An antibody Fv against ribosome-binding factor A

The surface this antibody covered on ribosome-binding factor A, from Candidatus Tectomicrobia, spanned a helix, a stretch of loop and several strands where acidic and basic side chains sat close together.

The target sequence: MTSYRPARVGELIQAELAQLLLKELKDPRLELTTISHVEVAPDFHHARVYISRMGSAEDQENALAGFQRATGFIRGRLGKRLKLRYVPKLEFVIDTGIAYGVRISSILNELVPQEQDDDPET

The starting antibody: VH: EVQLVESGGGLVQPGRSLRLSCAASGFTFSFYRMHWVRQAPGKGLEWVSGIGTSSDITDYADSVKGRFTISRDNAKNSLYLQMNSLRAEDTALYYCAKAFLVPGESLNFMDYWGQGTLVTVSS VL: DIQMTQSPSSLSASVGDRVTITCRASQSVDNRVNWFQHKPGKAPKLLIYGASNLQSGVPSRFSGSGSGTDFTLTISSLQPEDFATYYCQQDNFWLPYTFGQGTKLEIK

A model of the two together, with the target as the first chain:
């Protein structure tokens, strides 16, 4: 029951964030962003939010900053809409489209050129 | 090329403070979690502290909670460790490490490390 | 805290030998175990992440396996550059990261 609950809360947060992006978050830095996945810690105090953003590394960095600035507003809306007793702290993480051991679909690569951090060449 | 360069180590008396710095280059610093890991003389690796992509998500090993504070300045591509109330057992080589998160798999690992900065705490 | 216990603490081996190092977690960590190589005077180097995934640039003679509580690092044919100390390490969402105590691999 408890371990199943963090994954469920993650799904609910992901759905609500998608709605907020569509309807309420008007910061231009958040254009062309989607919420790819949300992971909730077992104690429900922290959540990791993966952000997919088409564009350059600068576009992705600006999107990350935009989400970080909006975290208070986002947490307030999540608390009200999901009726959570405790709204987790949110860590926003850029999904660069390049998995360390798994490549994300070439469809994403066709839509927007992606900048990567250096992979190790050791 | 990812580079992490630690500095600020030195010899210090017990009870005193030091601030370590790590200068990062070759990647977009703000995208990644960062960590401090230490190795005491003749001992193994010990994770010390980690910080999320923003400065308000932090974790600490029990041995340093309340004494050490991790922070970052994304504009300066820099990671910091403020070490207060130092003890002899804090003597170690301190490494800065960059983490990578695998999207969708929730794997989080330290893929690049600096060369370390030596902290010696002794009377 | 999750404790990681490595076995053996040290071993001696010859070039060409097959070597196995094990790591046991005090509770299940799923596949959240990484393996590092550490040579004196050098930064630690990631070998294996997520129990079994080989890091880019690491020779294929290194492999990892396991899940839950029991994990293994295998070197199929030792090379001279492989003499080092090896660490397993659990990574976790919010629990402290913990390393095993290390396994020193020495020339016989």
């Amino acid at each position: 029951m408890t371990s199943y609950r963090p994954a469920r809360v993650g799904e609910l947060i992901q759905a609500e964030l998608a709605q907020l992006l569509l309807k309420e978050l008007k910061d231009p830095r958040l254009e062309l962003t989607t919420i790819s996945h949300v992971e909730v810690a077992p104690d429900f105090h922290h959540a990791r939010v993966y952000i997919s953003r088409m564009g350059s590394a600068e576009d992705q960095e600006n999107a990350l900053a935009g989400f970080q600035r909006a975290t208070g507003f986002i947490r307030g809306r999540l608390g009200k809409r999901l009726k959570l007793r405790y709204v987790p702290k949110l860590e926003f993480v850029i999904d660069t489209g390049i998995a360390y051991g798994v490549r994300i679909s070439s469809i994403l690569n066709e839509l927007v050129p992606q900048e990567q951090d250096d992979d190790p060449e050791t | 090329e990812v580079q992490l360069v630690e500095s600020g180590g030195g010899l210090v008396q017990p009870g005193r403070s030091l601030r370590l710095s790590c200068a990062a280059s070759g990647f977009t610093f703000s995208f990644y979690r960062m960590h401090w890991v230490r190795q005491a003389p003749g001992k193994g690796l010990e994770w010390v502290s980690g910080i999320g992509t923003s400065s308000d998500i932090t974790d600490y090993a029990d041995s340093v909670k309340g004494r050490f504070t991790i922070s970052r300045d994304n504009a300066k591509n820099s990671l910091y460790l403020q070490m207060n109330s130092l003890r002899a057992e804090d003597t170690a080589l301190y490494y800065c490490a960059k983490a990578f998160l695998v999207p969708g798999e929730s794997l989080n690992f330290m893929d690049y490390w600096g060369q370390g900065t030596l902290v010696t705490v002794s009377s | 805290d999750i404790q990681m216990t490595q076995s053996p603490s040290s071993l001696s081996a010859s070039v060409g030998d097959r070597v196995t190092i094990t790591c046991r977690a005090s509770q299940s960590v799923d596949n959240r175990v990484n393996w590092f190589q550490h040579k004196p005077g050098k930064a630690p180097k990631l070998l294996i992440y997520g129990a079994s995934n080989l890091q880019s640039g690491v020779p294929s003679r290194f492999s990892g396996s396991g899940s839950g509580t029991d994990f293994t690092l295998t070197i199929s044919s030792l090379q001279p550059e492989d003499f080092a100390t090896y660490y397993c390490q659990q990574d976790n969402f919010w629990l402290p990261y913990t390393f095993g105590q290390g396994t020193k691999l020495e020339i016989k």

All structures and binding changes here came from a computational model assessing predicted interfaces, not from measurements. Residues are numbered sequentially along each chain. Each candidate was built on, and compared with, the best so far: the working design.

Predicted binding by the heavy-chain R33E + light-chain N31Y candidate surpassed that of the starting antibody. The CDR-H1 arginine had formed a salt bridge with target E91 while sitting beside positively charged target R48. Glutamate reversed this, bridging to R48 and lying against E91, which suggests R48 was the better charge to complement. The pose also shifted, and light-chain position 31 made no stable contact before or after. Both swaps were kept.

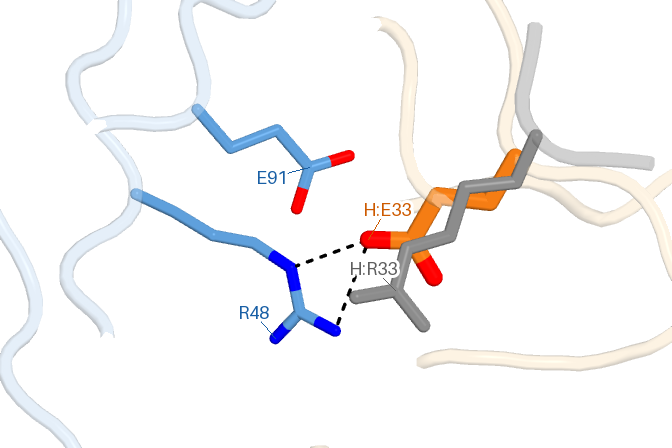
Heavy-chain R33E is shown with the old side chain gray, the new one orange and target R48 and E91 blue. Here and below, any dashes link polar atoms that lie close in one sampled model; the text counts only contacts that most of the models share.

Heavy-chain E33R + S106G sent predicted binding down against the working design. Arginine regained target E91 but again faced the like charge of R48, while CDR-H3 lost the serine's hydrogen bond to target E39. Either could have contributed.

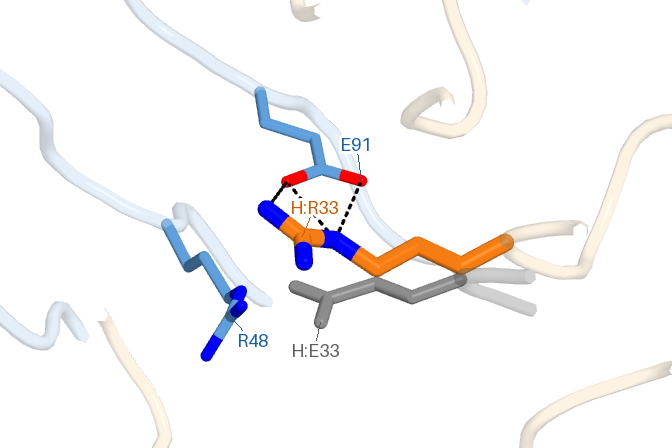
Heavy-chain E33R is shown with target R48 and E91.

Heavy-chain T53R + V102M was expected to leave the antibody far less able to bind. The CDR-H2 threonine had made hydrogen bonds involving backbone atoms with target E91 and F92, whereas the valine had no regular partner. No reliable pose emerged; perhaps arginine was too large to sit against that strand.

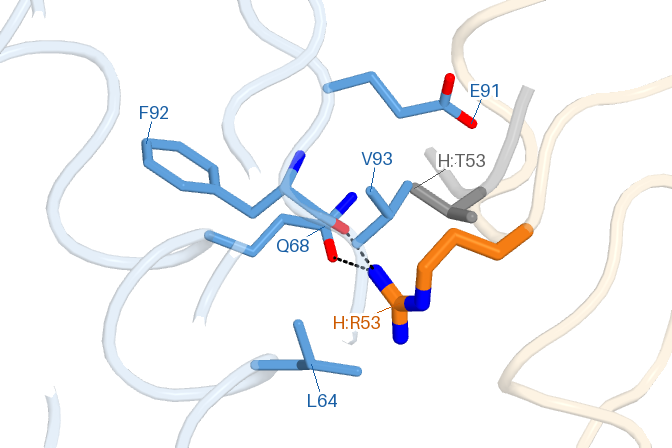
Heavy-chain T53R is shown with target Q68, E91 and F92.

When introduced, heavy-chain T53L + Y112W severely impaired modelled binding. The same threonine was gone, along with a CDR-H3 tyrosine that only grazed target Y100. The complex could not be placed with confidence, but a second setback hinted that heavy-chain position 53 suited a small polar residue.

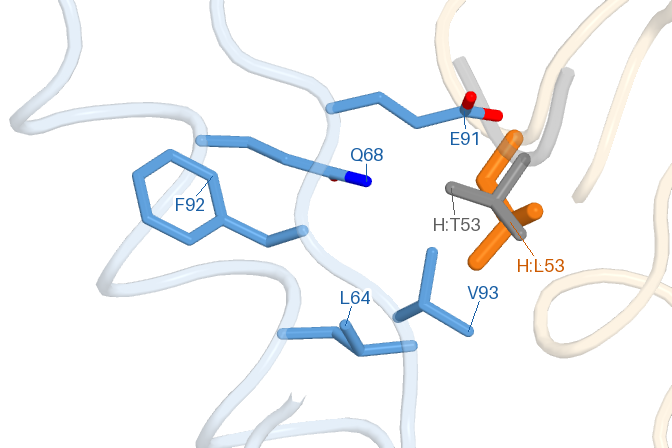
Heavy-chain T53L is shown with target Q68, E91 and F92.

Computed binding by the heavy-chain E33K + light-chain P96A candidate trailed far behind the working design. Lysine gave up the salt bridge to target R48 and found no replacement, and light-chain W94 lost target E39 and V40. Light-chain position 96 had no lasting contact either way, making the charge reversal the likelier cause.

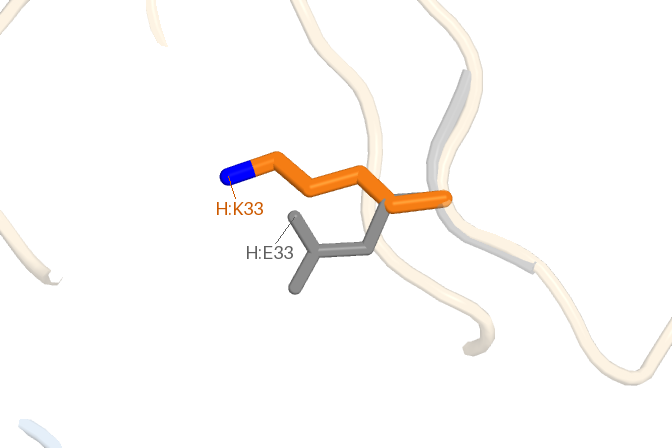
Heavy-chain E33K is shown with the old binder laid onto the new pose.

With heavy-chain D111F and light-chain Y49N + S52T, predicted binding went down. The CDR-H3 aspartate and framework tyrosine had both rested against target Y100, and neither replacement did; light-chain position 52 remained without a partner. The pose moved, and heavy-chain F100 and F109 also let go of target Y100, suggesting that the cluster around this ring mattered.

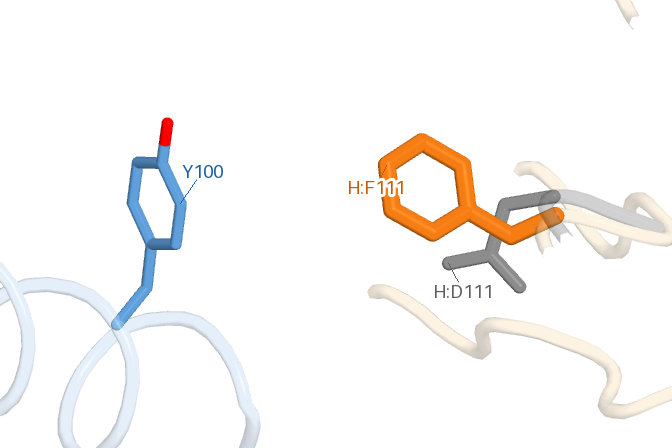
Heavy-chain D111F is shown with target Y100.

Heavy-chain S54V + G104T + S106D was predicted to leave the antibody much less able to bind. The first two positions had only brushed the target, while heavy-chain S106 had hydrogen-bonded to target E39. Aspartate might have repelled that glutamate, though there was no trustworthy structure to check.

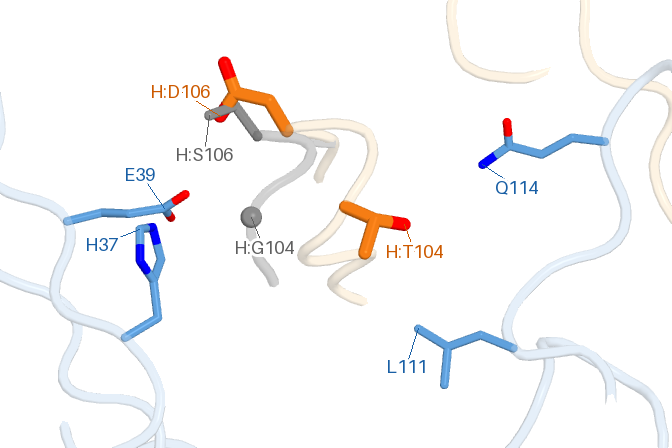
Heavy-chain S106D + G104T is laid onto the earlier pose, near target H37 and E39.

Introducing heavy-chain F31E + light-chain S56K sharply impaired computed binding. The CDR-H1 phenylalanine had lain across target Q60, E61 and L64 on the helix and I94 on a strand; the serine had no stable contact. The new pose was uncertain, but an acid would plausibly fit poorly on a partly hydrophobic patch that already held a glutamate.

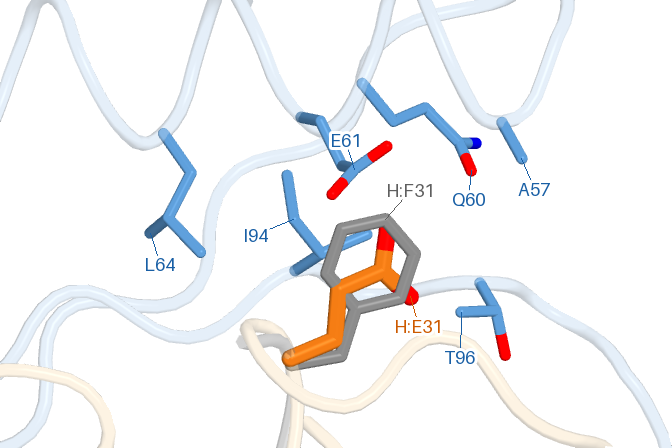
Heavy-chain F31E is laid onto the earlier pose, near target Q60, E61, L64 and I94.

Modelled binding by the heavy-chain L101A + E105Q candidate exceeded that of the working design. In CDR-H3, leucine had touched target R48 and V93, and the smaller alanine touched R48 and Y50. Where glutamate had lacked a partner, glutamine made a backbone hydrogen bond to target E39 and leaned on I104. Removing a negative charge may have eased the loop's approach to E39, although neither swap was tested alone. Both were carried forward.

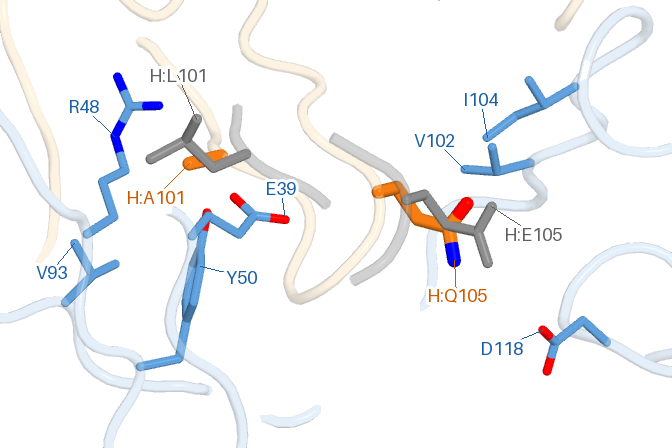
Heavy-chain L101A + E105Q is shown with target E39, R48, Y50, V93 and I104.

Heavy-chain F31L with light-chain Y31H + W94V drove predicted binding far down. Two aromatic contacts were swapped at once: the phenylalanine on the target helix, and the CDR-L3 tryptophan spread over target E39 through P42 and H46. The tyrosine had no steady partner. Smaller side chains may have covered too little surface, but no dependable pose was available.

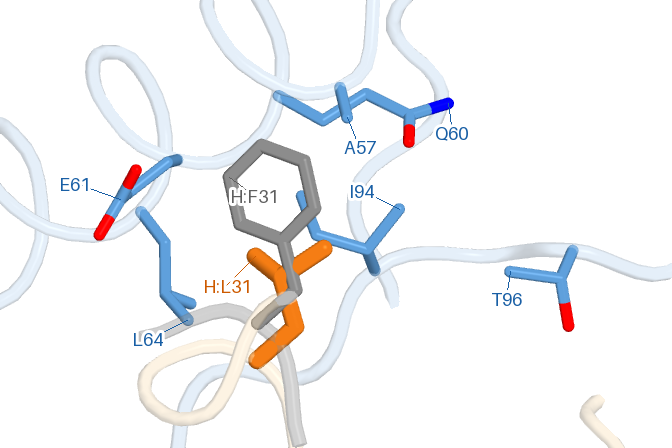
Heavy-chain F31L is shown with target Q60, E61 and I94.

Heavy-chain T28A + E33F + P103N was expected to make the antibody a far weaker binder. Alanine nearly lost touch with target E61, while asparagine kept proline's contacts with target Y50 and D95 and added a hydrogen bond to D95. Phenylalanine lay against target R48, E91 and V93, but that packing apparently could not replace the salt bridge.

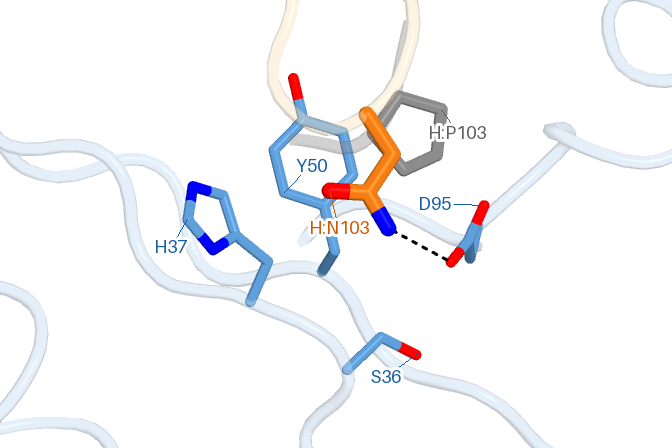
Heavy-chain P103N is shown with target Y50 and D95.

When introduced, heavy-chain S106G + light-chain D30E had essentially no effect on predicted binding. By now the serine's hydrogen bond to target E39 ran through its backbone, which glycine could also supply. The CDR-L1 position made no consistent contact, and neither swap was kept.

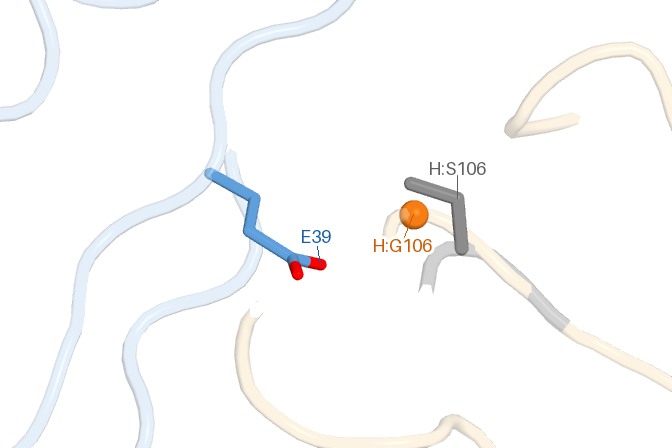
Heavy-chain S106G is shown with target E39.

Computed binding by the heavy-chain I57R + light-chain D30T candidate fell far short of the working design. The CDR-H2 isoleucine had rested on target K89 and E91. Arginine bridged to E91 but brought positive charge near target R48, which lost its backbone hydrogen bond with light-chain F93. With the light-chain swap lacking contacts, disturbance around R48 seemed the likelier explanation.

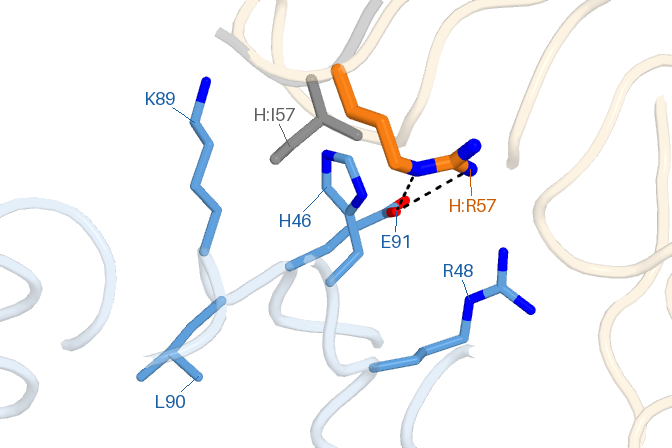
Heavy-chain I57R is shown with target H46, R48, K89 and E91.

Heavy-chain I57L + S106G with light-chain P96A moved predicted binding up. Leucine kept the contacts with target K89 and E91 without adding charge, glycine kept the backbone bond to target E39, and the CDR-L3 alanine, like proline, had no stable partner. These contacts did not explain the gain. All three swaps joined the working design.

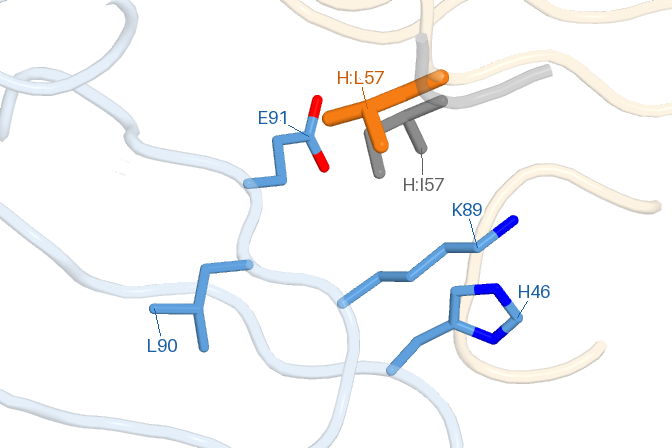
Heavy-chain I57L is shown with target K89 and E91.

Heavy-chain L107Y + light-chain N53V was predicted to leave the antibody about as able to bind. Both positions lost target V102, and the CDR-L2 asparagine's hydrogen bond to the target R103 backbone disappeared. Valine settled on target G101, while tyrosine skimmed G101 and R103. This stretch of loop seemed tolerant, but the swaps were not adopted.

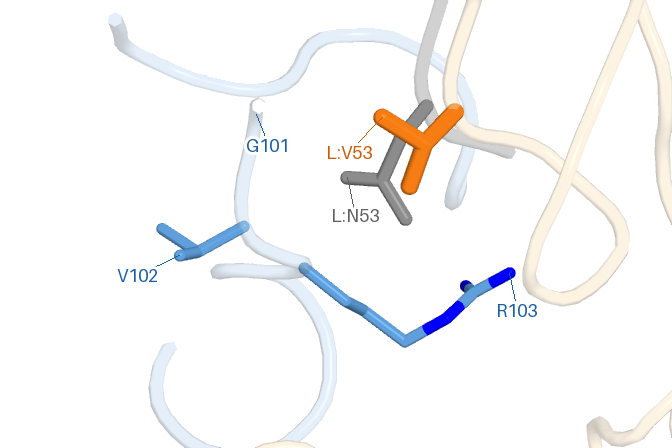
Light-chain N53V is shown with target G101, V102 and R103.

Adding heavy-chain G106Y + light-chain A51D made no appreciable difference to modelled binding. Tyrosine retained the backbone bond to target E39 and also lay against it, while the aspartate found no partner. Light-chain R32 gained target I107 as heavy-chain A101 lost target R48, possibly an even trade. The working design stayed unchanged.

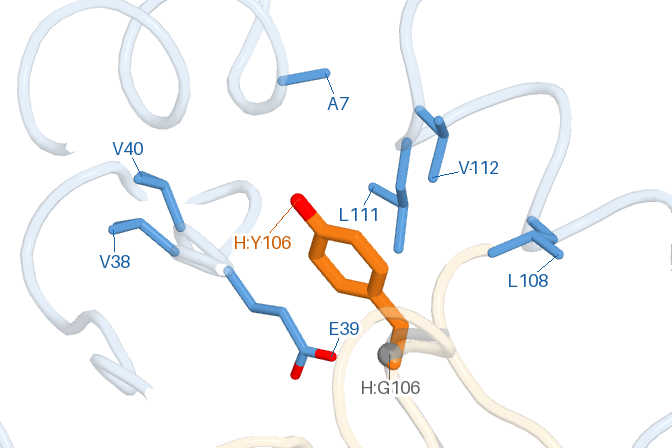
Heavy-chain G106Y is shown with target V38, E39 and V40.

Predicted binding with heavy-chain A101G + G106V and light-chain W94L lagged far behind the working design. The swaps removed the methyl group at the position touching target R48 and Y50, put a branched residue beside target E39, and took the tryptophan off target H46. Without a credible pose, their effects could not be separated.

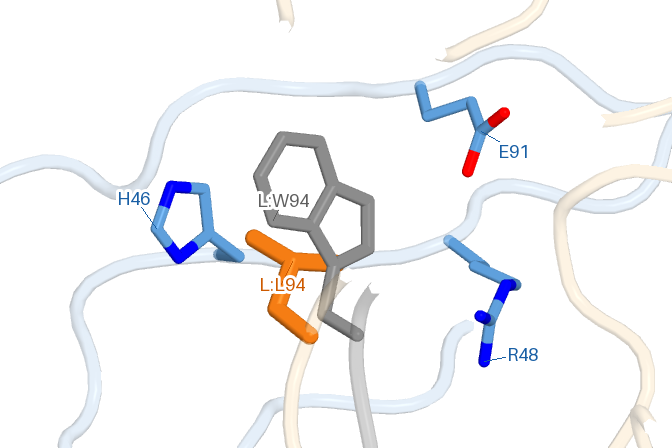
Light-chain W94L is laid onto the earlier pose, near target H46, R48 and E91.

The best design overall carried heavy-chain R33E + I57L + L101A + E105Q + S106G and light-chain N31Y + P96A. Its interface was confidently modelled, and its predicted binding was far better than at the start.

The final antibody: VH: EVQLVESGGGLVQPGRSLRLSCAASGFTFSFYEMHWVRQAPGKGLEWVSGIGTSSDLTDYADSVKGRFTISRDNAKNSLYLQMNSLRAEDTALYYCAKAFAVPGQGLNFMDYWGQGTLVTVSS VL: DIQMTQSPSSLSASVGDRVTITCRASQSVDYRVNWFQHKPGKAPKLLIYGASNLQSGVPSRFSGSGSGTDFTLTISSLQPEDFATYYCQQDNFWLAYTFGQGTKLEIK

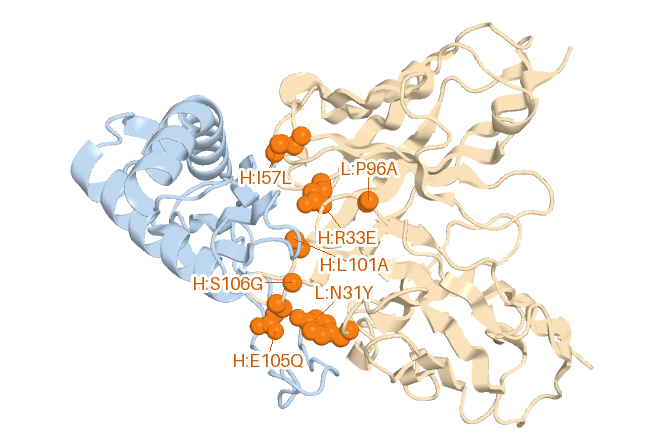
The final complex is shown with the target pale blue, the binder pale orange and side chains that differ from the start as orange spheres.

The predictions favored a binder that complemented target R48, with glutamate at heavy-chain position 33 and an aliphatic residue at 57. Every candidate that put a positive charge at either position fared worse, even when it paired with target E91. They also favored keeping the aromatics: heavy-chain F31 on the helix, light-chain W94 on target H46, and heavy-chain F100 and F109 with light-chain Y49 around target Y100.

Along the strands, the preference was for small, polar heavy-chain T53 and an uncharged CDR-H3 segment offering its backbone to target E39. Heavy-chain position 106 accommodated serine, glycine or tyrosine. Since swaps always came in groups, these remain inferences, but the changes to avoid appeared to be positive charge near target R48, acids near target E39 or in place of heavy-chain F31, bulk at heavy-chain position 53, and trimming the aromatic contacts.